The target was a bacterial muconolactone isomerase domain-containing protein.

Target sequence: MALFAVLATQAPAAGEREVFLRRLPEGFAYTKELVDKGVIRHSWIRVGASGGLNIYDVDSHEELLSVLYSNPVSPHLRFEVIPLAEPESFDPAAYLSKWNAKTRNDSVGEAAHVH

Starting nanobody, numbered sequentially rather than by an antibody scheme: EVQLVESGGGLVQPGRSLTLSCAASGFTVRRLRMGWYRQAPGKQRELVAAIVDEKIEYADSVKGRFTISRDNAKNSIYLQMNSLRPEDTALYYCAAKTLSYNSKDYWGQGTQVTVSS

In silico complex, binder last:
Amino acid sequence: MALFAVLATQAPAAGEREVFLRRLPEGFAYTKELVDKGVIRHSWIRVGASGGLNIYDVDSHEELLSVLYSNPVSPHLRFEVIPLAEPESFDPAAYLSKWNAKTRNDSVGEAAHVH
Amino acid sequence: EVQLVESGGGLVQPGRSLTLSCAASGFTVRRLRMGWYRQAPGKQRELVAAIVDEKIEYADSVKGRFTISRDNAKNSIYLQMNSLRPEDTALYYCAAKTLSYNSKDYWGQGTQVTVSS
């Protein structure tokens, strides 16, 4: 299981805006289906940009790719993908310990080479 | 169409074991909070066991006797019930809850478990 934030931006090519707008209801219906199935955990419309932000729960990059480009309006969307981890996945104390050990190791290694 | 189909219920003697199965279709069990609930005659439906991500919960009354498991390849969950007691007699339901912000609940039809001499 992996979580991804995906920013979608509307970017229809010149001359394709009407086609995009006519198909947009299909895009919303597709998104609702994914929400109802739990593939999308959260879905928002971006207030300051033309597009949306969705949080996807998928099993692989390949699944995410398939899910994104199965959207009927995906030819008119640009996607920015942000992999996510839970905050509990990072232990600052353990990280500091590793950093201190690496710094000490570098100093010992340098001294050994003097010999 | 989303469906949950339970199976494996029946009549068993006290102290024996039984395995319940729940097959899901229309969504993927890995993405859901999956669980077993039971309802004895005249009582409220109660949680027996639940699994979400890697976390498992059990009702106190079944801890150490029951084990919930998930098989993602078969899109199914199971309830292994050991050391069955007469008070475990109930209609057992498979349930699923989406983790989406507008979460939805889905229920199976139930399978009867009767523990009697």
């Amino acid at each position: 299981m992996a979580l991804f934030a995906v920013l979608a931006t509307q970017a229809p090519a010149a001359g394709e805006r009407e086609v995009f707008l006519r198909r947009l209801p299909e895009g919303f219906a597709y998104t609702k289906e994914l929400v109802d199935k739990g593939v999308i955990r959260h879905s928002w419309i971006r207030v300051g940009a033309s597009g949306g932000l969705n949080i996807y729960d998928v099993d692989s990059h390949e699944e995410l790719l398939s899910v994104l480009y199965s959207n009927p309006v995906s030819p008119h969307l640009r996607f920015e993908v942000i992999p996510l981890a839970e905050p509990e996945s990072f232990d600052p104390a353990a990280y500091l310990s590793k950093w201190n050990a690496k710094t000490r190791n570098d100093s010992v290694g340098e001294a050994a080479h003097v010999h | 169409e989303v469906q949950l189909v339970e199976s494996g219920g029946g009549l068993v003697q006290p102290g024996r074991s039984l395995t319940l199965s729940c097959a899901a279709s229309g969504f993927t069990v890995r993405r859901l909070r999956m669980g077993w609930y039971r309802q004895a005659p005249g009582k409220q439906r109660e949680l027996v066991a639940a699994i979400v991500d890697e976390k498992i919960e059990y009702a106190d009354s079944v801890k150490g006797r029951f084990t919930i498991s998930r098989d993602n390849a078969k899109n199914s969950i199971y309830l292994q019930m050991n050391s069955l007691r007469p008070e475990d007699t109930a209609l057992y339901y498979c349930a699923a809850k989406t983790l989406s912000y507008n979460s939805k609940d889905y229920w199976g039809q139930g399978t009867q478990v009767t523990v009697s001499s």

All the structures and effects here came from computation, and none was measured at the bench.

The way I see it, swapping the binder's Arg30 to Leu together with Ser100 to Phe was a loss for predicted binding. In CDR1, Arg30 had formed salt bridges with the target's Asp57 and Asp59 and rested against Met1. In CDR3, Ser100 had hydrogen-bonded to the target backbone at Val35 and Ile40. Neither hydrophobic replacement can make those side-chain bonds, but the mutant could not be placed reliably, so the blame could not be divided.

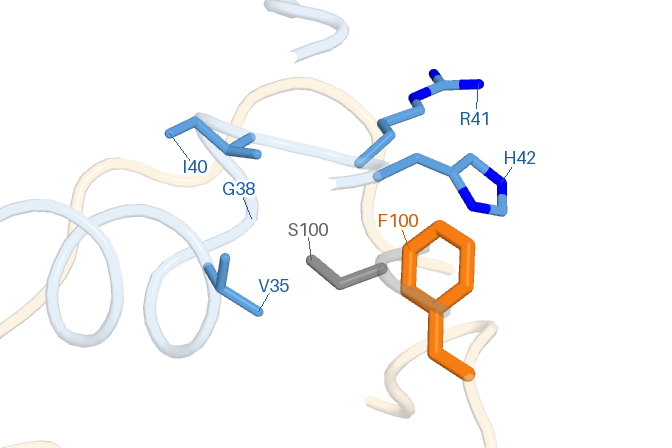
Ser100 to Phe, overlaid on the earlier pose near target Val35, Ile40 and Arg41, with the old side chain gray, the new one orange and target residues blue. Throughout, dashed lines are the polar contacts of just the one model drawn; a bond that most other predictions lack is treated as absent in the text.

Following Arg30 to Ser alone, the complex showed impaired predicted binding relative to the starting design, which remained the incumbent. No dependable binding geometry emerged. Serine is polar but short and uncharged, so the likely cost was the pair of salt bridges to target Asp57 and Asp59.

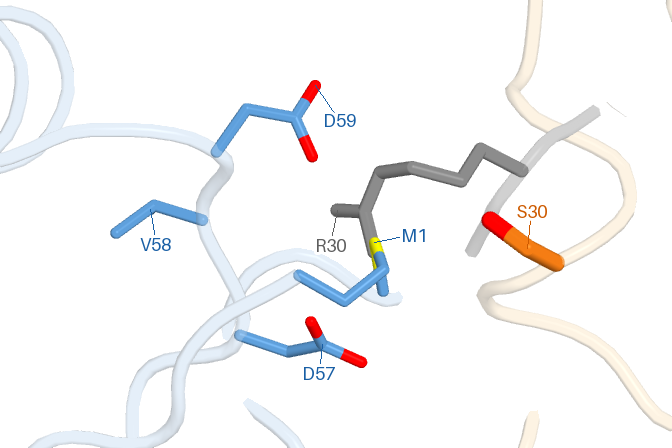
Arg30 to Ser beside target Met1, Asp57, Val58 and Asp59.

After Arg30 to Asn, the binder was predicted to hold the target more loosely than the incumbent did. Its placement was again uncertain. Asparagine can donate hydrogen bonds, which suggests that this acidic patch needed more than polarity, probably arginine's charge, its reach or both.

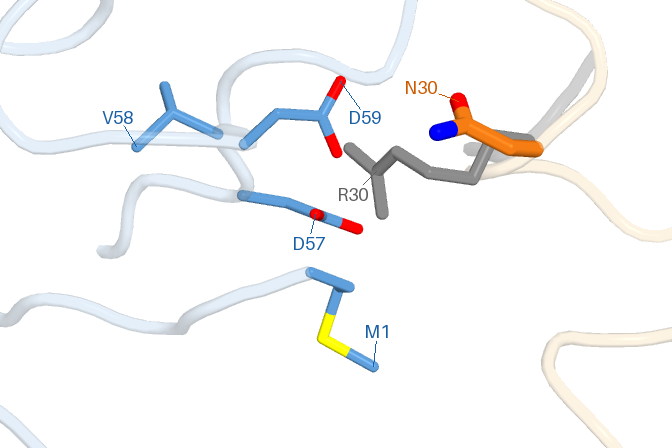
Arg30 to Asn, overlaid on the earlier pose near target Met1, Asp57 and Asp59.

Thr98 to Pro in the binder's CDR3 favored binding in the model, and this mutant became the incumbent. Threonine had only grazed target Asp36 and Gly38, whereas proline sat against Asp36. Binder Ser103 also gained a hydrogen bond to Asp36, although Ser100 lost its bonds to the target backbone at Val35 and Ile40, and binder Arg30 stopped packing against target Asp59. Proline restricts the backbone, so it may have held the loop in a shape that suited the target helix.

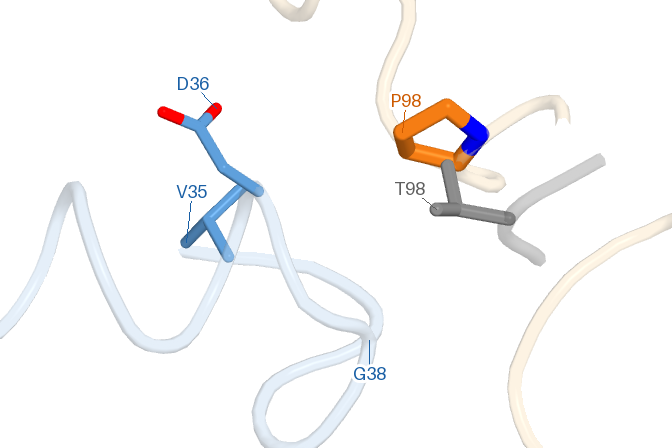
Thr98 to Pro beside target Val35, Asp36 and Gly38.

For Ser103 to Gly, the predicted consequence for complex formation was a gain, and the swap was carried forward. This CDR3 position gave up its hydrogen bond to target Asp36 and now only brushed Val35 and Asp36. Elsewhere, binder Leu32 settled against target Gly38, and the backbone of binder Lys104 bonded to Asp36. Against that, binder Tyr106 lost its bond to the Asp36 backbone, and binder Arg30 came near the like-charged target Arg41. I suspect glycine's small size and backbone freedom improved the loop's fit enough to cover those costs.

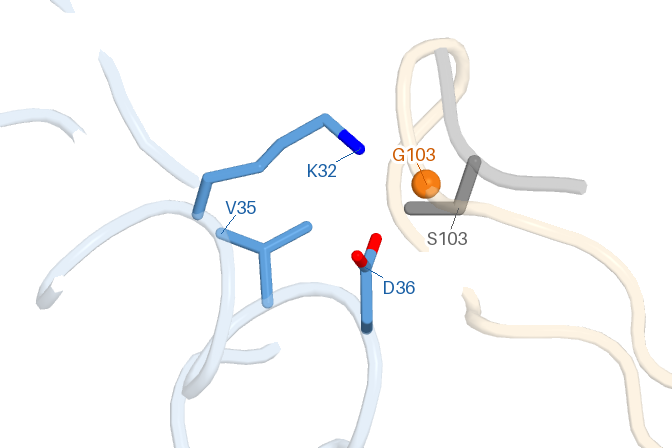
Ser103 to Gly beside target Lys32, Val35 and Asp36.

As I read it, Arg31 to Val was a large loss for predicted binding. This CDR1 arginine had made salt bridges with target Asp59 and Glu63, hydrogen-bonded to the Asp57 backbone and lain against Gly38 and Val39. A short hydrocarbon side chain can replace none of the polar contacts, which probably explains why the mutant found no convincing position on the target.

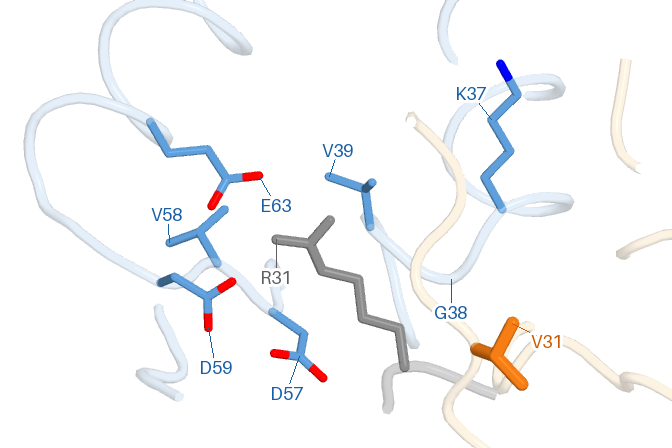
Arg31 to Val, overlaid on the earlier pose near target Val39, Asp57, Asp59 and Glu63.

Following Leu32 to Phe plus Lys104 to Asp, the complex showed severely impaired predicted binding and no trustworthy geometry. Binder Leu32 had nestled against target Lys37 and Gly38, while binder Lys104 had touched target Asp36 and bonded to it through its own backbone. The ring may have been too bulky, or the new carboxylate may have repelled Asp36, but neither swap was tested alone.

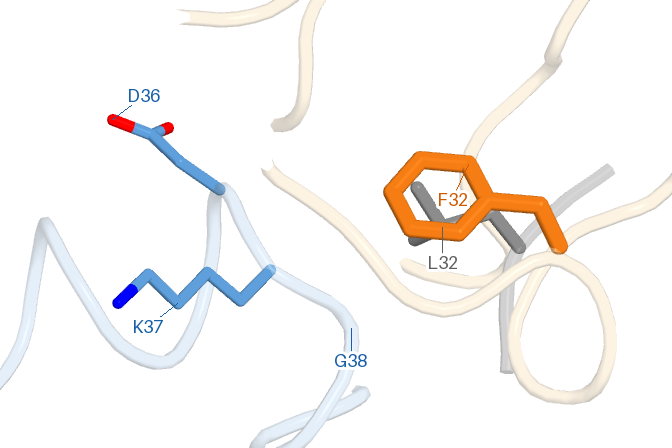
Leu32 to Phe beside target Asp36, Lys37 and Gly38.

After Asp105 to Tyr, the binder was expected to hold on far more loosely than the incumbent. This CDR3 aspartate had made no consistent contact with the target, and the mutant's placement was unreliable, so the contacts did not explain the result. A role in shaping the loop is only a guess.

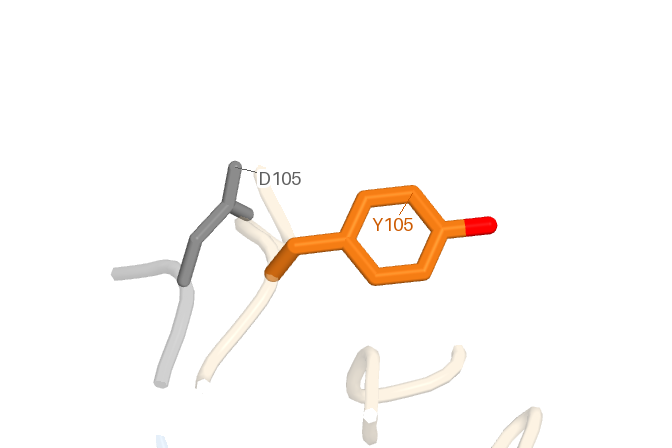
Asp105 to Tyr, with no target residue near enough to be drawn.

Arg30 to Tyr with Leu32 to Gln, both in the binder's CDR1, strongly disfavored binding in the model. No clear arrangement of the complex emerged. Tyrosine removed the charge that had paired with target Asp57 and Asp59, and glutamine put a polar group where leucine had met target Lys37 and Gly38. The result agreed with the earlier Arg30 mutants, though glutamine's share was unknown.

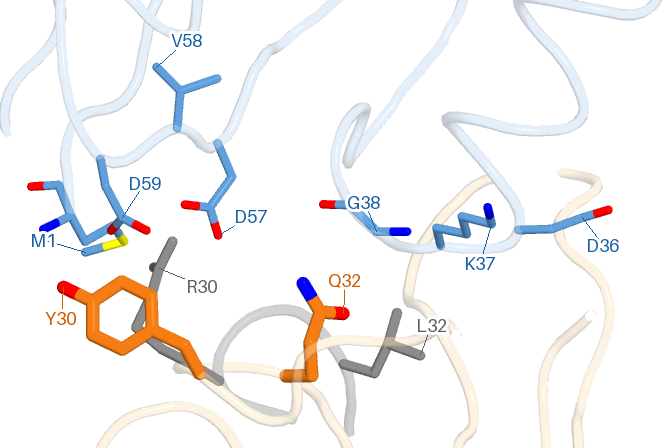
Arg30 to Tyr and Leu32 to Gln, overlaid on the earlier pose near target Lys37, Gly38, Asp57 and Asp59.

For Pro98 to Ala combined with Ser100 to Thr, the computed effect on complex formation was a loss. Alanine only skimmed target Val35 and Asp36, where proline had pressed on Asp36. Threonine leaned on Val35 but lacked the backbone-to-backbone hydrogen bond that Ser100 had by then formed with target Arg41. Binder Phe27 also left target Lys37, and the departure of binder Arg30 from the like-charged Arg41 did not compensate. Either swap could have shifted CDR3.

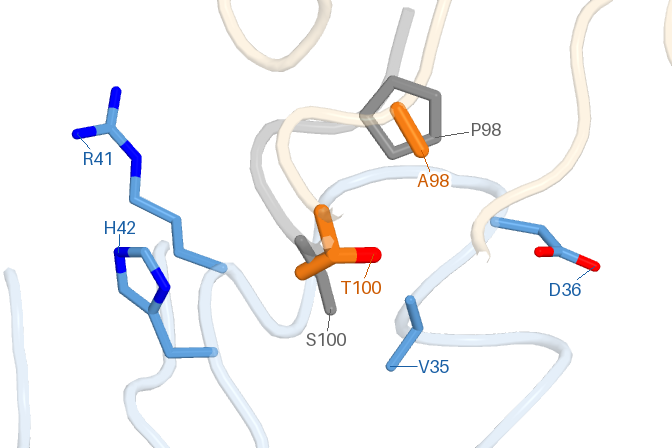
Pro98 to Ala and Ser100 to Thr beside target Val35, Asp36, Arg41 and His42.

To my eye, Phe27 to Gln was a major loss for modelled binding. The CDR1 ring had rested against target Lys37, and without it the binder could not be positioned with confidence. Lysine's long hydrocarbon stem makes a good partner for an aromatic ring, although Phe27 may also have supported the fold of CDR1 itself.

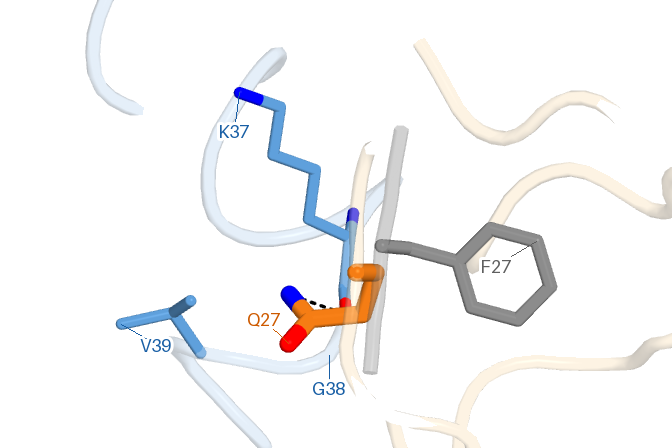
Phe27 to Gln beside target Lys37, Gly38 and Val39.

Following Asp53 to Asn in CDR2, the complex showed weaker predicted binding. The salt bridge to target Arg41 became a hydrogen bond, and binder Leu32 lost contact with target Gly38. The swap also removed a negative charge from the vicinity of target Glu86. Since the two side chains are nearly the same size, I infer that attraction to Arg41 was worth more than relief from that repulsion.

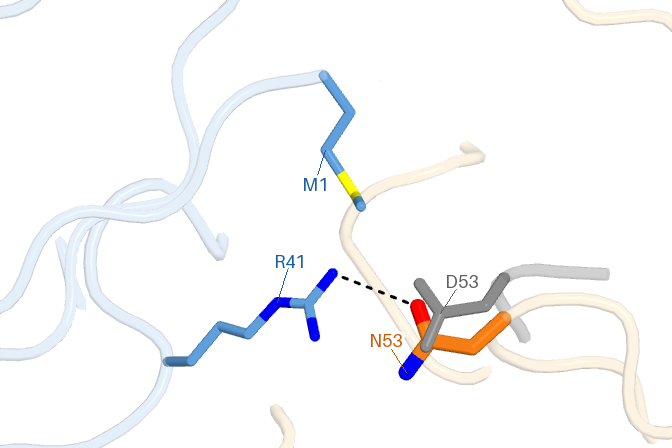
Asp53 to Asn beside target Met1 and Arg41.

After Asn102 to Trp, the binder was predicted to grip the target more tightly than the incumbent did, and it took over that role. Asparagine had made only glancing contact with target Lys32 and Val35. Tryptophan spread across Thr31, Lys32 and Val35 on the helix and Ser43 on the strand, while its backbone hydrogen-bonded to Lys32. The broad indole ring probably buried surface that the smaller CDR3 side chain had left exposed.

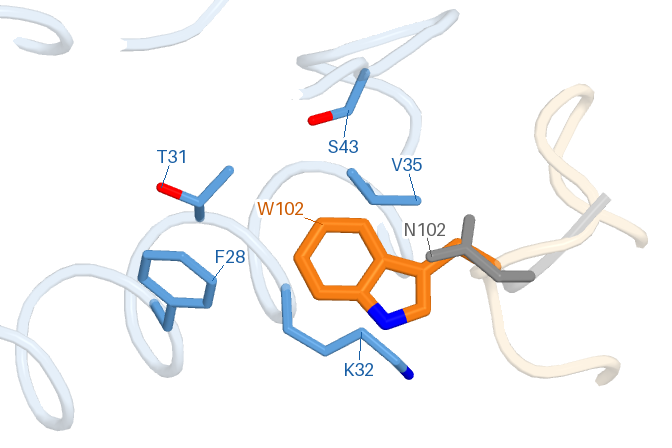
Asn102 to Trp among target Phe28, Thr31, Lys32, Val35 and Ser43.

Thr28 to Leu in CDR1 together with Tyr106 to Trp in CDR3 favored predicted binding, and both swaps were kept. Leu28 just reached target Asp59, where threonine had made no lasting contact. Trp106 retained tyrosine's packing against target Asp36 and added a hydrogen bond to its backbone. The binder's Val2, Arg31 and Lys104 gained packing against the target's Lys37, Asp57 and Asp36, respectively, and binder Arg30 no longer sat close to target Arg41. The benefit looked spread across the interface, and neither swap could be credited alone.

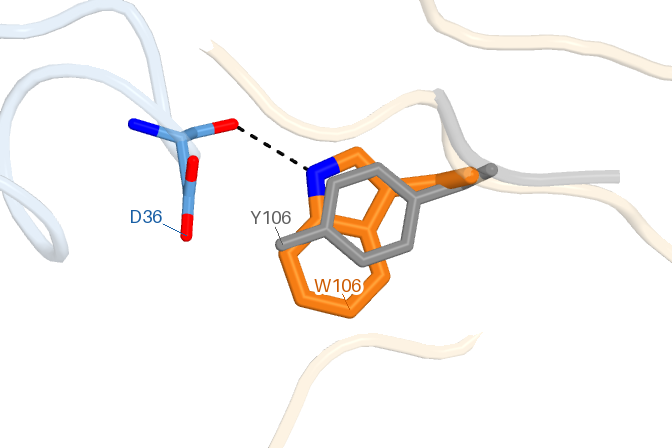
Tyr106 to Trp beside target Asp36.

For Gly103 to His, the predicted consequence for the complex was a large loss. Histidine did pack against target Val35 and Asp36, which glycine had hardly reached. However, binder Val2 lost target Lys37, binder Arg31 lost its packing against target Asp57, and binder Ser100 lost its backbone bond to target Arg41. The local contact seemed to come at the expense of the wider fit.

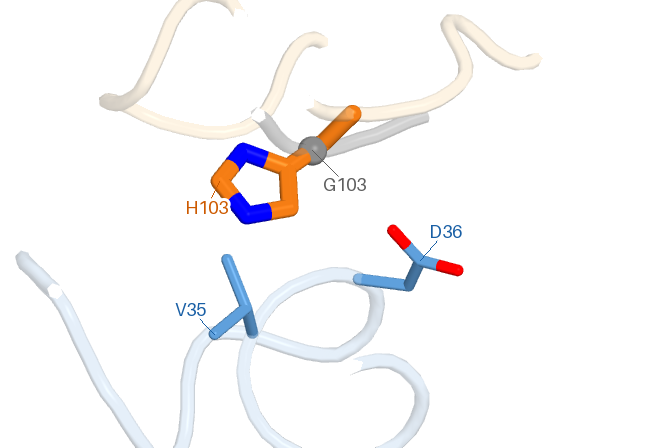
Gly103 to His beside target Val35 and Asp36.

The way I see it, Leu99 to Tyr was a non-event for predicted binding, so the incumbent kept its leucine. Both CDR3 side chains lay against target Arg41, although the mutant lost the backbone hydrogen bond from binder Trp102 to target Lys32. Either an aliphatic or an aromatic surface apparently served here.

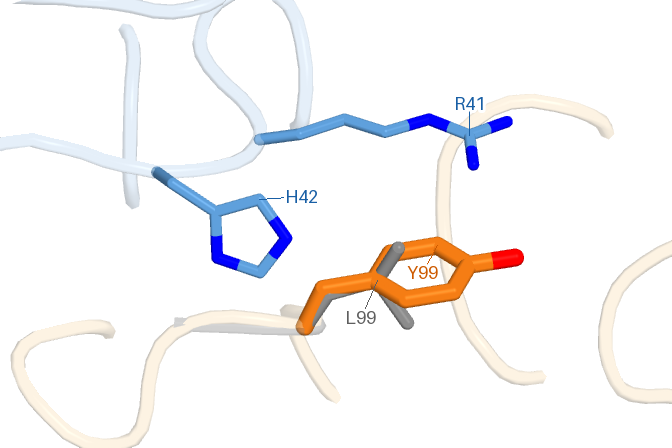
Leu99 to Tyr beside target Arg41 and His42.

Following Gly103 to Asn, the complex showed greatly impaired binding in the model. Asparagine made no stable target contact of its own. The neighboring Trp102 lost its bond to target Lys32 and its packing against target Ser43, and binder Val2 again lost target Lys37. With serine, histidine and asparagine all behind glycine, this turn probably fitted best without a side chain.

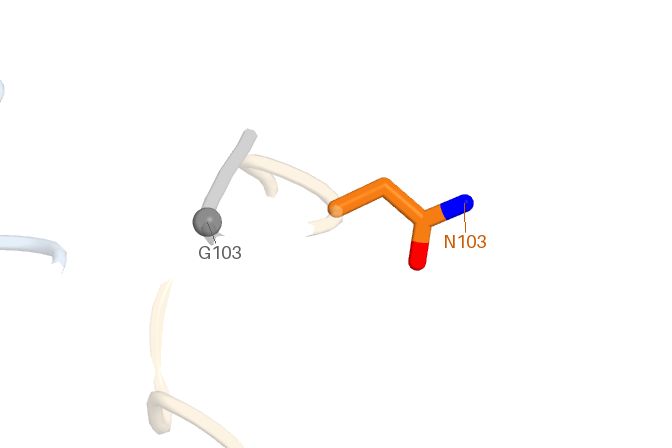
Gly103 to Asn, with the old binder overlaid on the new pose and no target residue near enough to be drawn.

The best design overall carried Thr28 to Leu, Thr98 to Pro, Asn102 to Trp, Ser103 to Gly and Tyr106 to Trp. Its predicted binding was far better than that of the start, and its interface was modelled with confidence.

Final sequence: EVQLVESGGGLVQPGRSLTLSCAASGFLVRRLRMGWYRQAPGKQRELVAAIVDEKIEYADSVKGRFTISRDNAKNSIYLQMNSLRPEDTALYYCAAKPLSYWGKDWWGQGTQVTVSS

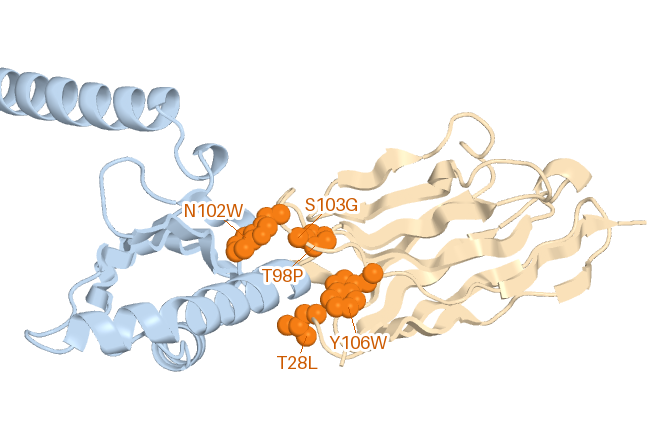
The whole final complex, with the target pale blue, the binder pale orange and the side chains that differ from the start as orange spheres.

For this target, the predictions favored matched charges in CDR1 and CDR2. That meant arginines at binder positions 30 and 31, facing the target's Asp57, Asp59 and Glu63, and an aspartate at binder position 53, facing target Arg41. They also favored keeping the binder's aromatic Phe27 against target Lys37. Leucine looked the safer choice at binder position 32, though it was only ever changed alongside another residue.

In CDR3, the predictions favored a loop that lay closely along the target helix: proline at 98, tryptophan at 102 to cover the surface around target Val35, and glycine at 103. Position 99 accepted leucine or tyrosine. In the best design, binder Ser100 paired its backbone with target Arg41, while binder Lys104 and Trp106 engaged target Asp36, but the evidence for those three, as for Leu28, came from double mutants.

The models argued against neutralizing the salt-bridging residues, putting a side chain at binder position 103, or assuming that a residue such as binder Asp105 was free to change because it made no steady contact with the target.